The target was a deazaflavin-dependent oxidoreductase of the nitroreductase family, from Actinomycetes. The site lay near its N-terminus, on a helical stretch and the glycine-rich loop that follows it.

Target sequence: MTDFNDRIIAEFRANDGVVGGPFTGAQLLLLTTTGAKSGERRVAPVMYFAEGDTSYVIASKAGSPTNPAWFHNLVAHPTVSVEAATDDGIESYTATAEQVTGELRERLYTKFSSTNPGFAEYQRKTDRVIPIVALTRAG

The binder was an antibody Fv, comprising the variable domains of a heavy chain (HC) and a light chain (LC).

Starting sequence: VH: EVQLVESGGGLIQPGGSLRLSCAASGLTVSSEYMHWVRQAPGKGLEWVSVLYSNGQIYYADSVKGRFTISRNNSKNTLYLQMNSLRAEDTAIYYCARQLLTKFDSWGQGTLVTVSS VL: DIQMTQSPSSVSASVGDRVTITCRASQGNSKYLAWYQQKPGKAPQLLIYAADKLGSGVPPRFSGSGSGTDFTLTITSLQPEDFASYYCQQNSKDQTYTFGGGTKVEIK

Backbone model:
Amino acid sequence: MTDFNDRIIAEFRANDGVVGGPFTGAQLLLLTTTGAKSGERRVAPVMYFAEGDTSYVIASKAGSPTNPAWFHNLVAHPTVSVEAATDDGIESYTATAEQVTGELRERLYTKFSSTNPGFAEYQRKTDRVIPIVALTRAG
Amino acid sequence: EVQLVESGGGLIQPGGSLRLSCAASGLTVSSEYMHWVRQAPGKGLEWVSVLYSNGQIYYADSVKGRFTISRNNSKNTLYLQMNSLRAEDTAIYYCARQLLTKFDSWGQGTLVTVSS
Amino acid sequence: DIQMTQSPSSVSASVGDRVTITCRASQGNSKYLAWYQQKPGKAPQLLIYAADKLGSGVPPRFSGSGSGTDFTLTITSLQPEDFASYYCQQNSKDQTYTFGGGTKVEIK
Repeated sequence: MTDFNDRIIAEFRANDGVVGGPFTGAQLLLLTTTGAKSGERRVAPVMYFAEGDTSYVIASKAGSPTNPAWFHNLVAHPTVSVEAATDDGIESYTATAEQVTGELRERLYTKFSSTNPGFAEYQRKTDRVIPIVALTRAG
Repeated sequence: EVQLVESGGGLIQPGGSLRLSCAASGLTVSSEYMHWVRQAPGKGLEWVSVLYSNGQIYYADSVKGRFTISRNNSKNTLYLQMNSLRAEDTAIYYCARQLLTKFDSWGQGTLVTVSS
Repeated sequence: DIQMTQSPSSVSASVGDRVTITCRASQGNSKYLAWYQQKPGKAPQLLIYAADKLGSGVPPRFSGSGSGTDFTLTITSLQPEDFASYYCQQNSKDQTYTFGGGTKVEIK
């Protein structure tokens, strides 16, 4: 079931964040969340946008009518782990996840979709307001 | 054990059409990045097309508008519909699976000859 | 489309020789470059992916290097089974794929 994600995760870790196919050239991080019901750690590859010290992840799920599991997990357990590529390889850090709402969410989504037309299409495909989550380094 | 077996090659006149098949075992075609790559006799490799697991399709400029990649999930088979064939389309056509960044599984190829 | 210039087109070499093959891309795309070996009458087989990572079961005498536009495949001590054709291949951000013209490594 998650065999495809497992392959992406393995390649990300082995290749300093280089992942092929439809992700060629995409900015990805690996997000580790705590399962909202199970309590088990779950790792997901997620596209992100960085501004200063904050990384923003978008729960687009390609315009699916439901939010991805990692969004529900981080709402329940907001301390998360991040693996992201840097010039020196993969950096791991702990972050606090916080959903962005209101005017800031609208501005960030508009900014993101203006440079990534696929994200504008994702929002059009669904009635849900696609969440944006800020990941702020802990300590 | 991944196996990819191409079929449907043959001799065809210019302007004709052929449909190539790639029967897969050991993987699920709809969950993979599937490619056609061709090689003219005595020449190098030329990428032709990809069908990604998410349904996105891309073509080389040399075949765009003439070739169509598709799949049948119940038959676990990839296809290449080739229309308006030209002499320069003469090649061995390989089916390949891309595992993220690498083409790690290839079929044996099927020969297409386009000749008057 | 990205254009790939692969050189040399052929090399005559002896067992034990060091062989170097280069590829230059018309546009850089980080480390999205792979190398394939093809023996006569056979399908290609993966040697190197992500510019410098060895494929499964590939002997360590093969190595890849480079980033951006200039990439190199090196065979440090040529063996009899290495007489074959070699192709680089780059993935583009516009989701196209381009092979180099190939290098035939022949016994001298």

All structures and binding outcomes described here were computed, and none was measured. Numbering runs sequentially along each chain rather than by an antibody scheme, and residues without an HC or LC label belong to the target. Each design was made from, and compared with, the parent sequence, meaning the best one up to that point.

## Design 1: HC 53 and LC 49

The first design changed HC serine 53 to histidine in CDR-H2 and LC tyrosine 49 to asparagine in the framework. Neither original residue had assignable contacts, since the starting Fv could not be placed reliably. The pair was a far better predicted binder and became the parent sequence. HC His53 grazed Phe4, while LC Asn49 lay lightly against Glu11 and Asn15. Such faint contacts did not explain the gain.

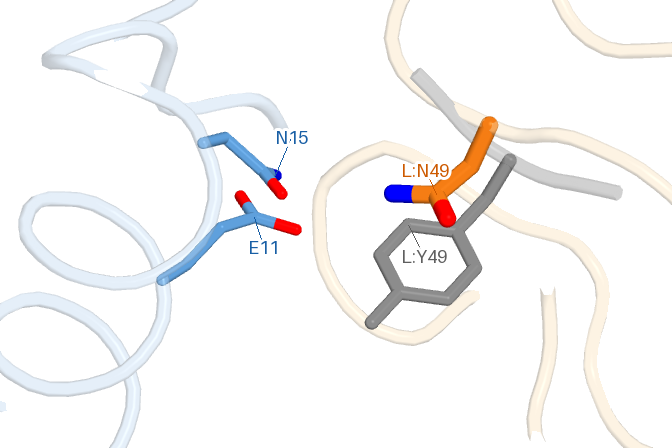
LC tyrosine 49 to asparagine, with the old side chain in gray, the new one in orange and target Glu11 and Asn15 in blue. In every panel, a dashed line is a polar contact in that particular model; the text counts only contacts that most of the models share.

## Design 2: HC 33 and LC 32

HC tyrosine 33 to arginine (CDR-H1) was combined with LC tyrosine 32 to aspartate (CDR-L1). HC Tyr33 had rested on Gly21 and Pro22. LC Tyr32 had covered Val18, Val19, Thr24 and Gly25, hydrogen bonding to the backbone of Val19 and Gly25. The design ranked far worse, with no reliable binding mode. Charges probably suited this uncharged stretch poorly, although neither mutation could be blamed individually.

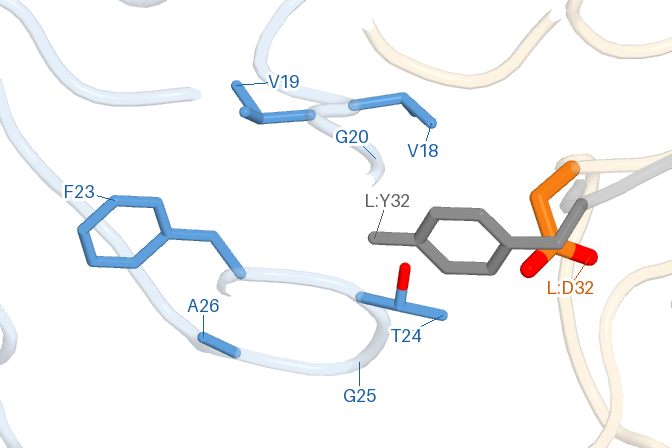
LC tyrosine 32 to aspartate, overlaid on the earlier pose beside the loop from Val18 to Ala26.

## Design 3: HC 33 and LC 50

Here HC tyrosine 33 to leucine accompanied LC tyrosine 32's neighbor in CDR-L2, LC alanine 50 to glycine. The old residues had touched Gly21 and Pro22, and Asn15, respectively. The predicted effect was negative. HC Leu33 kept both partners and HC Leu100 gained Ile8, but LC Gly50 made no lasting contact. Either the missing methyl group or the missing ring could have been responsible.

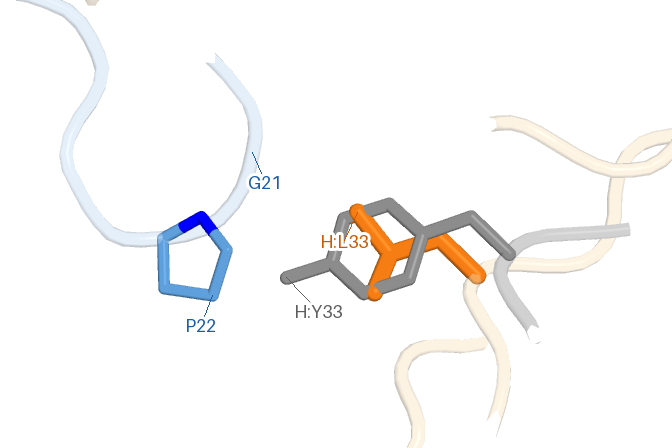
HC tyrosine 33 to leucine beside Gly21 and Pro22.

## Design 4: LC 49

The mutation LC asparagine 49 to phenylalanine replaced a residue at the fringe of Glu11 and Asn15. It was disfavored by the calculation. The ring only brushed Asn15, and although HC Tyr33 and HC Tyr52 gained packing, HC Thr101 lost its hold on Glu11 and HC Leu100 left Gly20. A bulky ring beside this polar patch may have displaced CDR-H3.

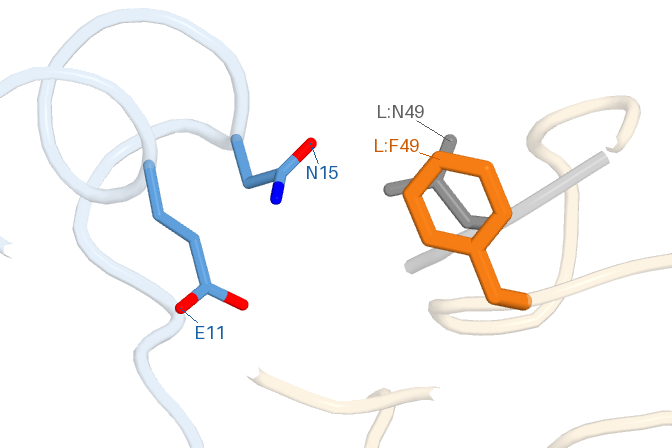
LC asparagine 49 to phenylalanine near Glu11 and Asn15.

## Design 5: HC 98

In CDR-H3, HC glutamine 98 to glutamate altered a side chain that had scarcely reached Gly21. The design ranked better and was carried forward. HC Glu98 hydrogen bonded to the Gly21 backbone, plausibly because a carboxylate is a good acceptor for a backbone NH. HC Tyr52 settled onto Gly21 and Pro22, and HC His53 onto Phe4. CDR-H3 also drew away from Arg7, giving up some packing but relieving a like-charge approach by HC Arg97.

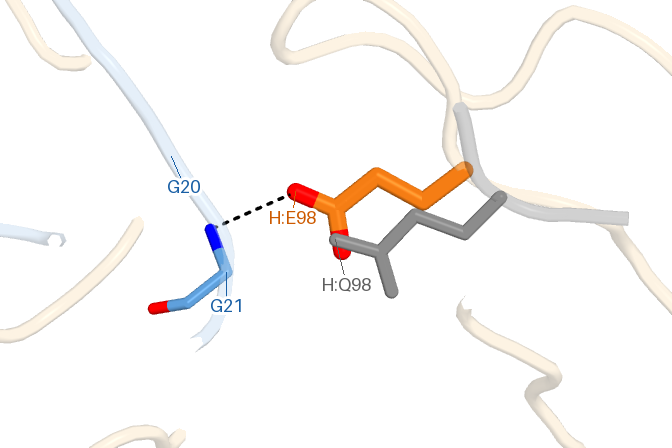
HC glutamine 98 to glutamate beside Gly20 and Gly21.

## Design 6: HC 101

HC threonine 101 to asparagine changed a CDR-H3 residue whose backbone hydrogen bonded to Glu11. Predicted binding was essentially unchanged, and the parent sequence was kept. The bond survived, as a main-chain interaction might. New contacts of HC Asn101 with Gly20 and of LC Asn91 with Thr24 brought no evident benefit.

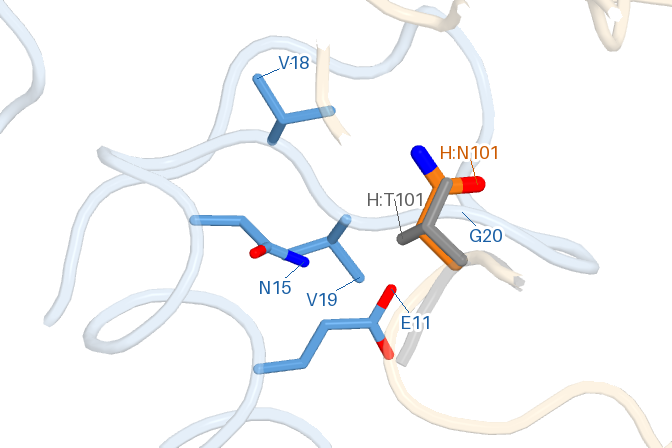
HC threonine 101 to asparagine among Glu11, Asn15, Val18, Val19 and Gly20.

## Design 7: HC 52

The CDR-H2 mutation HC tyrosine 52 to methionine removed a ring that lay on Gly21 and Pro22 and hydrogen bonded to the Gly21 backbone. The result was a far poorer predicted binder that could not be placed with confidence. Glycine and proline offer good surfaces for a flat aromatic ring, and a flexible chain presumably could not substitute.

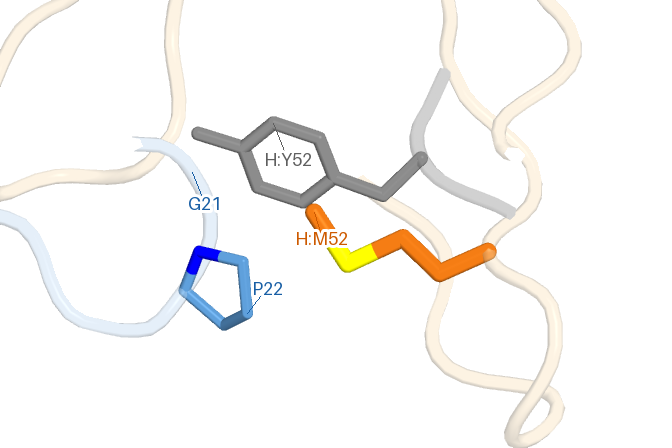
HC tyrosine 52 to methionine beside Gly21 and Pro22.

## Design 8: HC 98

HC glutamate 98 to alanine deleted the carboxylate bonded to the Gly21 backbone. The predicted effect was strongly negative. HC Ala98 had no stable partner, HC Tyr33 lost Gly21, LC Gln95 lost its bond to Pro22, and HC Arg97 again approached Arg7. Extra packing by HC Leu100 on Ile8 and Val19 did not compensate. The glutamate thus appeared to organize contacts beyond its own.

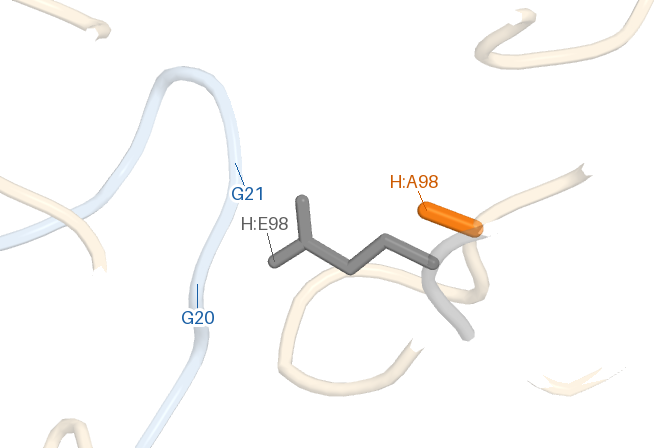
HC glutamate 98 to alanine beside Gly20 and Gly21.

## Design 9: HC 101 and LC 53

This design paired HC threonine 101 to arginine with LC lysine 53 to glycine in CDR-L2. The threonine had bonded to Glu11 through its backbone, while the lysine had contacted Asn15 and formed a salt bridge with Asp16. The calculation strongly disfavored the pair and gave no dependable pose. Loss of the salt bridge, crowding by the arginine, or both could account for this.

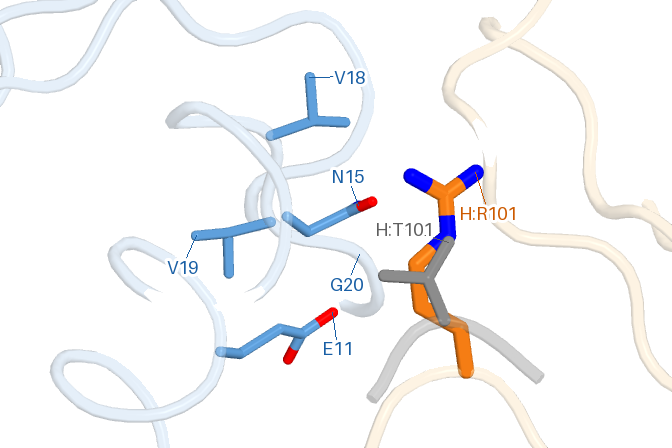
HC threonine 101 to arginine among Glu11, Asn15, Val18, Val19 and Gly20.

## Design 10: HC 53

HC histidine 53 to serine restored the starting residue in place of a ring that packed against Phe4. The reversion was a better predicted binder and became the parent sequence. HC Ser53 only skimmed Phe4 and Arg7, but HC Tyr33 gained a hydrogen bond to Arg7 and HC Gln56 reached Pro22. The smaller residue may have let its neighbors seat more closely. The result also pointed to LC Asn49 as the useful mutation in design 1, although HC Glu98 had since been added.

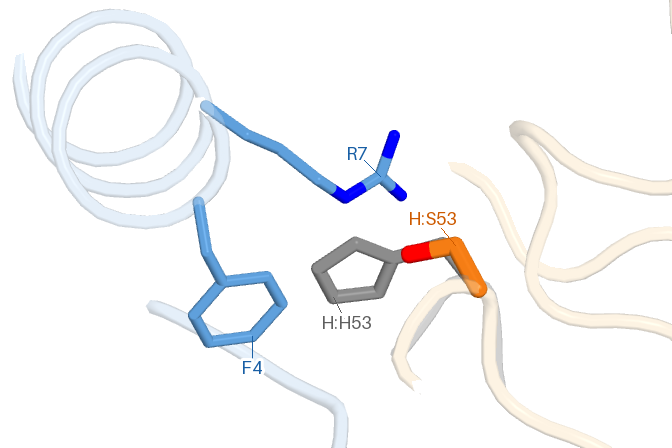
HC histidine 53 to serine near Phe4 and Arg7, with the old binder overlaid on the new pose.

## Design 11: LC 32

LC tyrosine 32 to leucine replaced the residue spanning Val18, Thr24 and Gly25 and bonded to the Val19 and Gly25 backbone. The design ranked about level with the parent sequence and was not adopted. LC Leu32 retained only Val18. Elsewhere, HC Leu100 traded Asn15 for Ala10, HC Thr101 gained Glu11, HC Glu98 neared that same acidic residue, and contacts to Arg7 and Pro22 were lost. The tyrosine's hydrogen bonds seemed dispensable, perhaps because hydrophobic cover of Val18 sufficed.

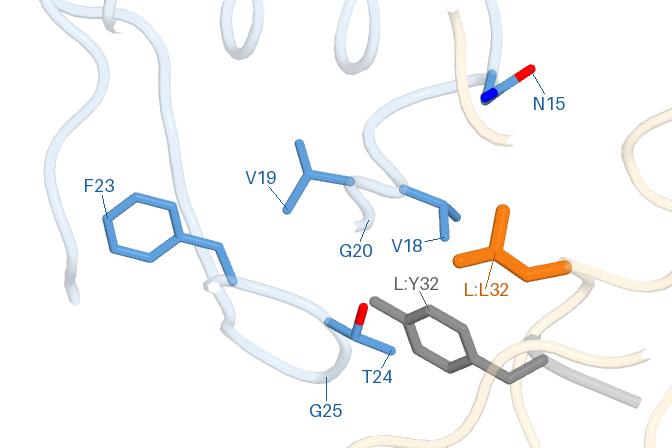
LC tyrosine 32 to leucine near Val18, Val19, Thr24 and Gly25.

## Design 12: HC 101 and LC 91

HC threonine 101 to isoleucine was tested with LC asparagine 91 to serine in CDR-L3. The threonine by now rested on Val18 and Val19, and the asparagine grazed Thr24. The predicted effect was neutral, so the parent sequence stood. HC Ile101 added Gly20, LC Ser91 remained marginal, and HC Leu100 lost packing on Asn15. Isoleucine, branched like threonine, apparently fitted the same space.

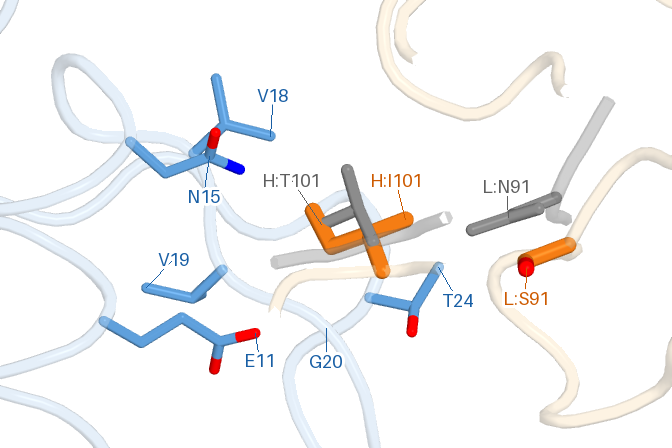
HC threonine 101 to isoleucine and LC asparagine 91 to serine, with Val18, Val19, Gly20 and Thr24.

## Design 13: HC 33

HC tyrosine 33 to glycine removed a side chain that contacted Phe4, Arg7, Gly21 and Pro22 and hydrogen bonded to Arg7. This was expected to hurt binding severely, and no credible pose remained. The ring had bridged the helix and the loop, and its removal probably left a gap between them.

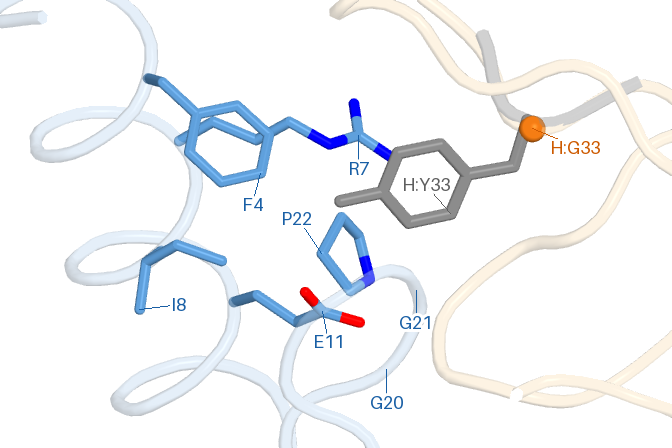
HC tyrosine 33 to glycine, overlaid on the earlier pose near Phe4, Arg7, Gly21 and Pro22.

## Design 14: HC 53 and HC 101

HC serine 53 to asparagine was joined by HC threonine 101 to proline. The serine had lightly touched Phe4 and Arg7, and the threonine had lain on Val18 and Val19. The pair ranked far worse and lacked a defined placement. Proline may have distorted CDR-H3, but a contribution from the asparagine could not be excluded.

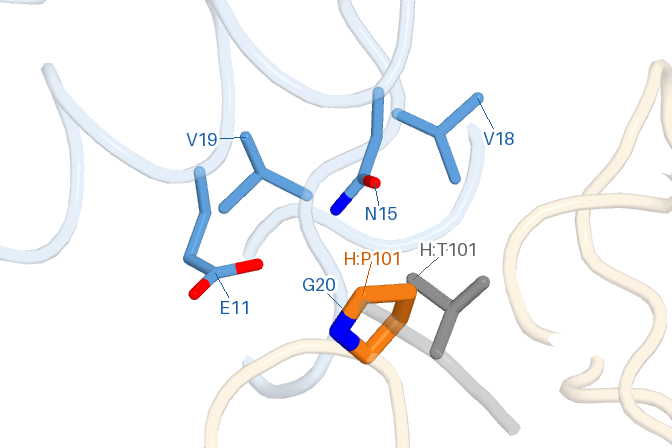
HC threonine 101 to proline among Glu11, Asn15, Val18, Val19 and Gly20.

## Design 15: HC 53 and LC 92

HC serine 53 to glycine and, in CDR-L3, LC serine 92 to leucine altered peripheral residues, the former near Phe4 and Arg7 and the latter near Thr24. Together they gave a poorer predicted binder. HC Gly53 lost contact, and LC Leu92 still only brushed Thr24. HC Glu98 regained its bond to Gly21, but HC Gln56 and LC Gln95 no longer packed on Pro22, which may explain the decline.

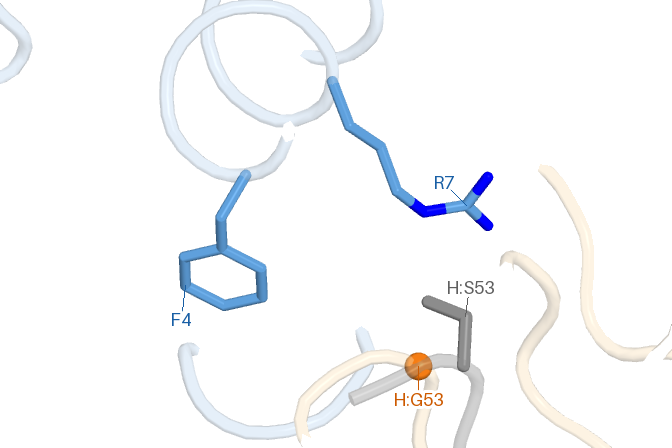
HC serine 53 to glycine near Phe4 and Arg7.

## Design 16: HC 52

HC tyrosine 52 to proline replaced the ring lying over Gly21 and Pro22. It was heavily disfavored by the calculation, and the pose became uncertain. Like methionine, proline lacks an aromatic face, and it may also have strained CDR-H2.

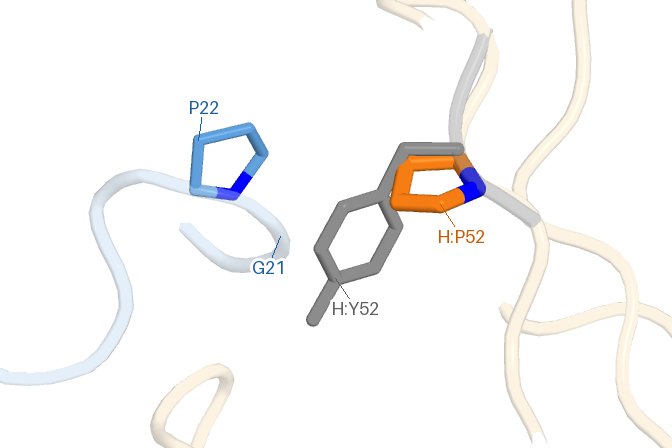
HC tyrosine 52 to proline, overlaid on the earlier pose beside Gly21 and Pro22.

## Design 17: HC 52 and LC 97

HC tyrosine 52 to isoleucine was combined with LC tyrosine 97 to valine in CDR-L3. The HC ring had covered Gly21 and Pro22, whereas the LC ring had only grazed Gly21. The predicted effect was strongly negative, with no trustworthy pose. Loss of HC Tyr52 was the likelier cause, given designs 7 and 16, though the mutations were not separated.

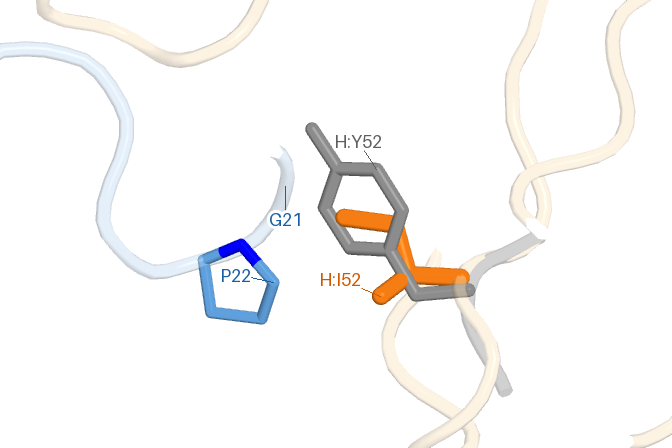
HC tyrosine 52 to isoleucine, overlaid on the earlier pose beside Gly21 and Pro22.

## The resulting interface

Design 10 was the best overall, a far better predicted binder than the start, with a confidently modelled interface. It differed from the start only by HC glutamine 98 to glutamate and LC tyrosine 49 to asparagine.

Final sequence: VH: EVQLVESGGGLIQPGGSLRLSCAASGLTVSSEYMHWVRQAPGKGLEWVSVLYSNGQIYYADSVKGRFTISRNNSKNTLYLQMNSLRAEDTAIYYCARELLTKFDSWGQGTLVTVSS VL: DIQMTQSPSSVSASVGDRVTITCRASQGNSKYLAWYQQKPGKAPQLLINAADKLGSGVPPRFSGSGSGTDFTLTITSLQPEDFASYYCQQNSKDQTYTFGGGTKVEIK

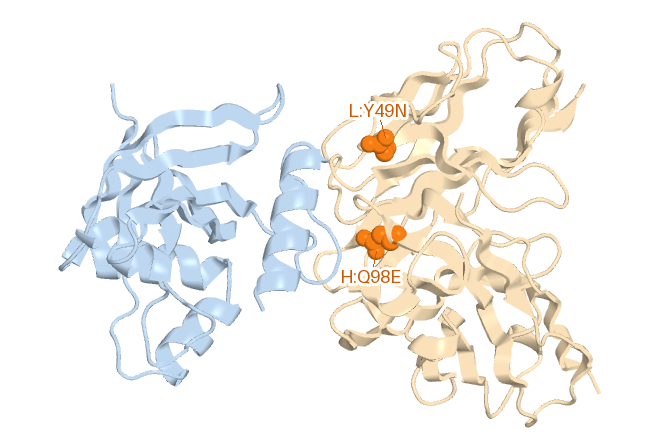
The final complex, with the target in pale blue, the binder in pale orange and the side chains that differ from the start as orange spheres.

The predictions favored aromatic cover of Gly21 and Pro22 by HC Tyr33 and HC Tyr52, flanked by HC Gln56 and LC Gln95 on Pro22. HC Tyr33 also reached the helix, where HC Asn54 met Phe4 and the HC Ser31 backbone bonded to Arg7. HC Leu100 lay against Glu11 and Asn15, and LC Lys53 paired with Asp16, though neither was tested alone. Around Val18 the requirements were looser, with tyrosine or leucine accepted at LC 32, and threonine, asparagine or isoleucine at HC 101.

The calculation also preferred glutamate at HC 98, a small polar residue at LC 49 and serine at HC 53, although none made a firm contact in the final model. It argued against removing either HC tyrosine ring, shortening HC 98 to alanine or placing an aromatic residue at LC 49. Charged replacements at HC 33 and LC 32, and arginine or proline at HC 101, also looked best avoided, on the weaker evidence of paired mutations.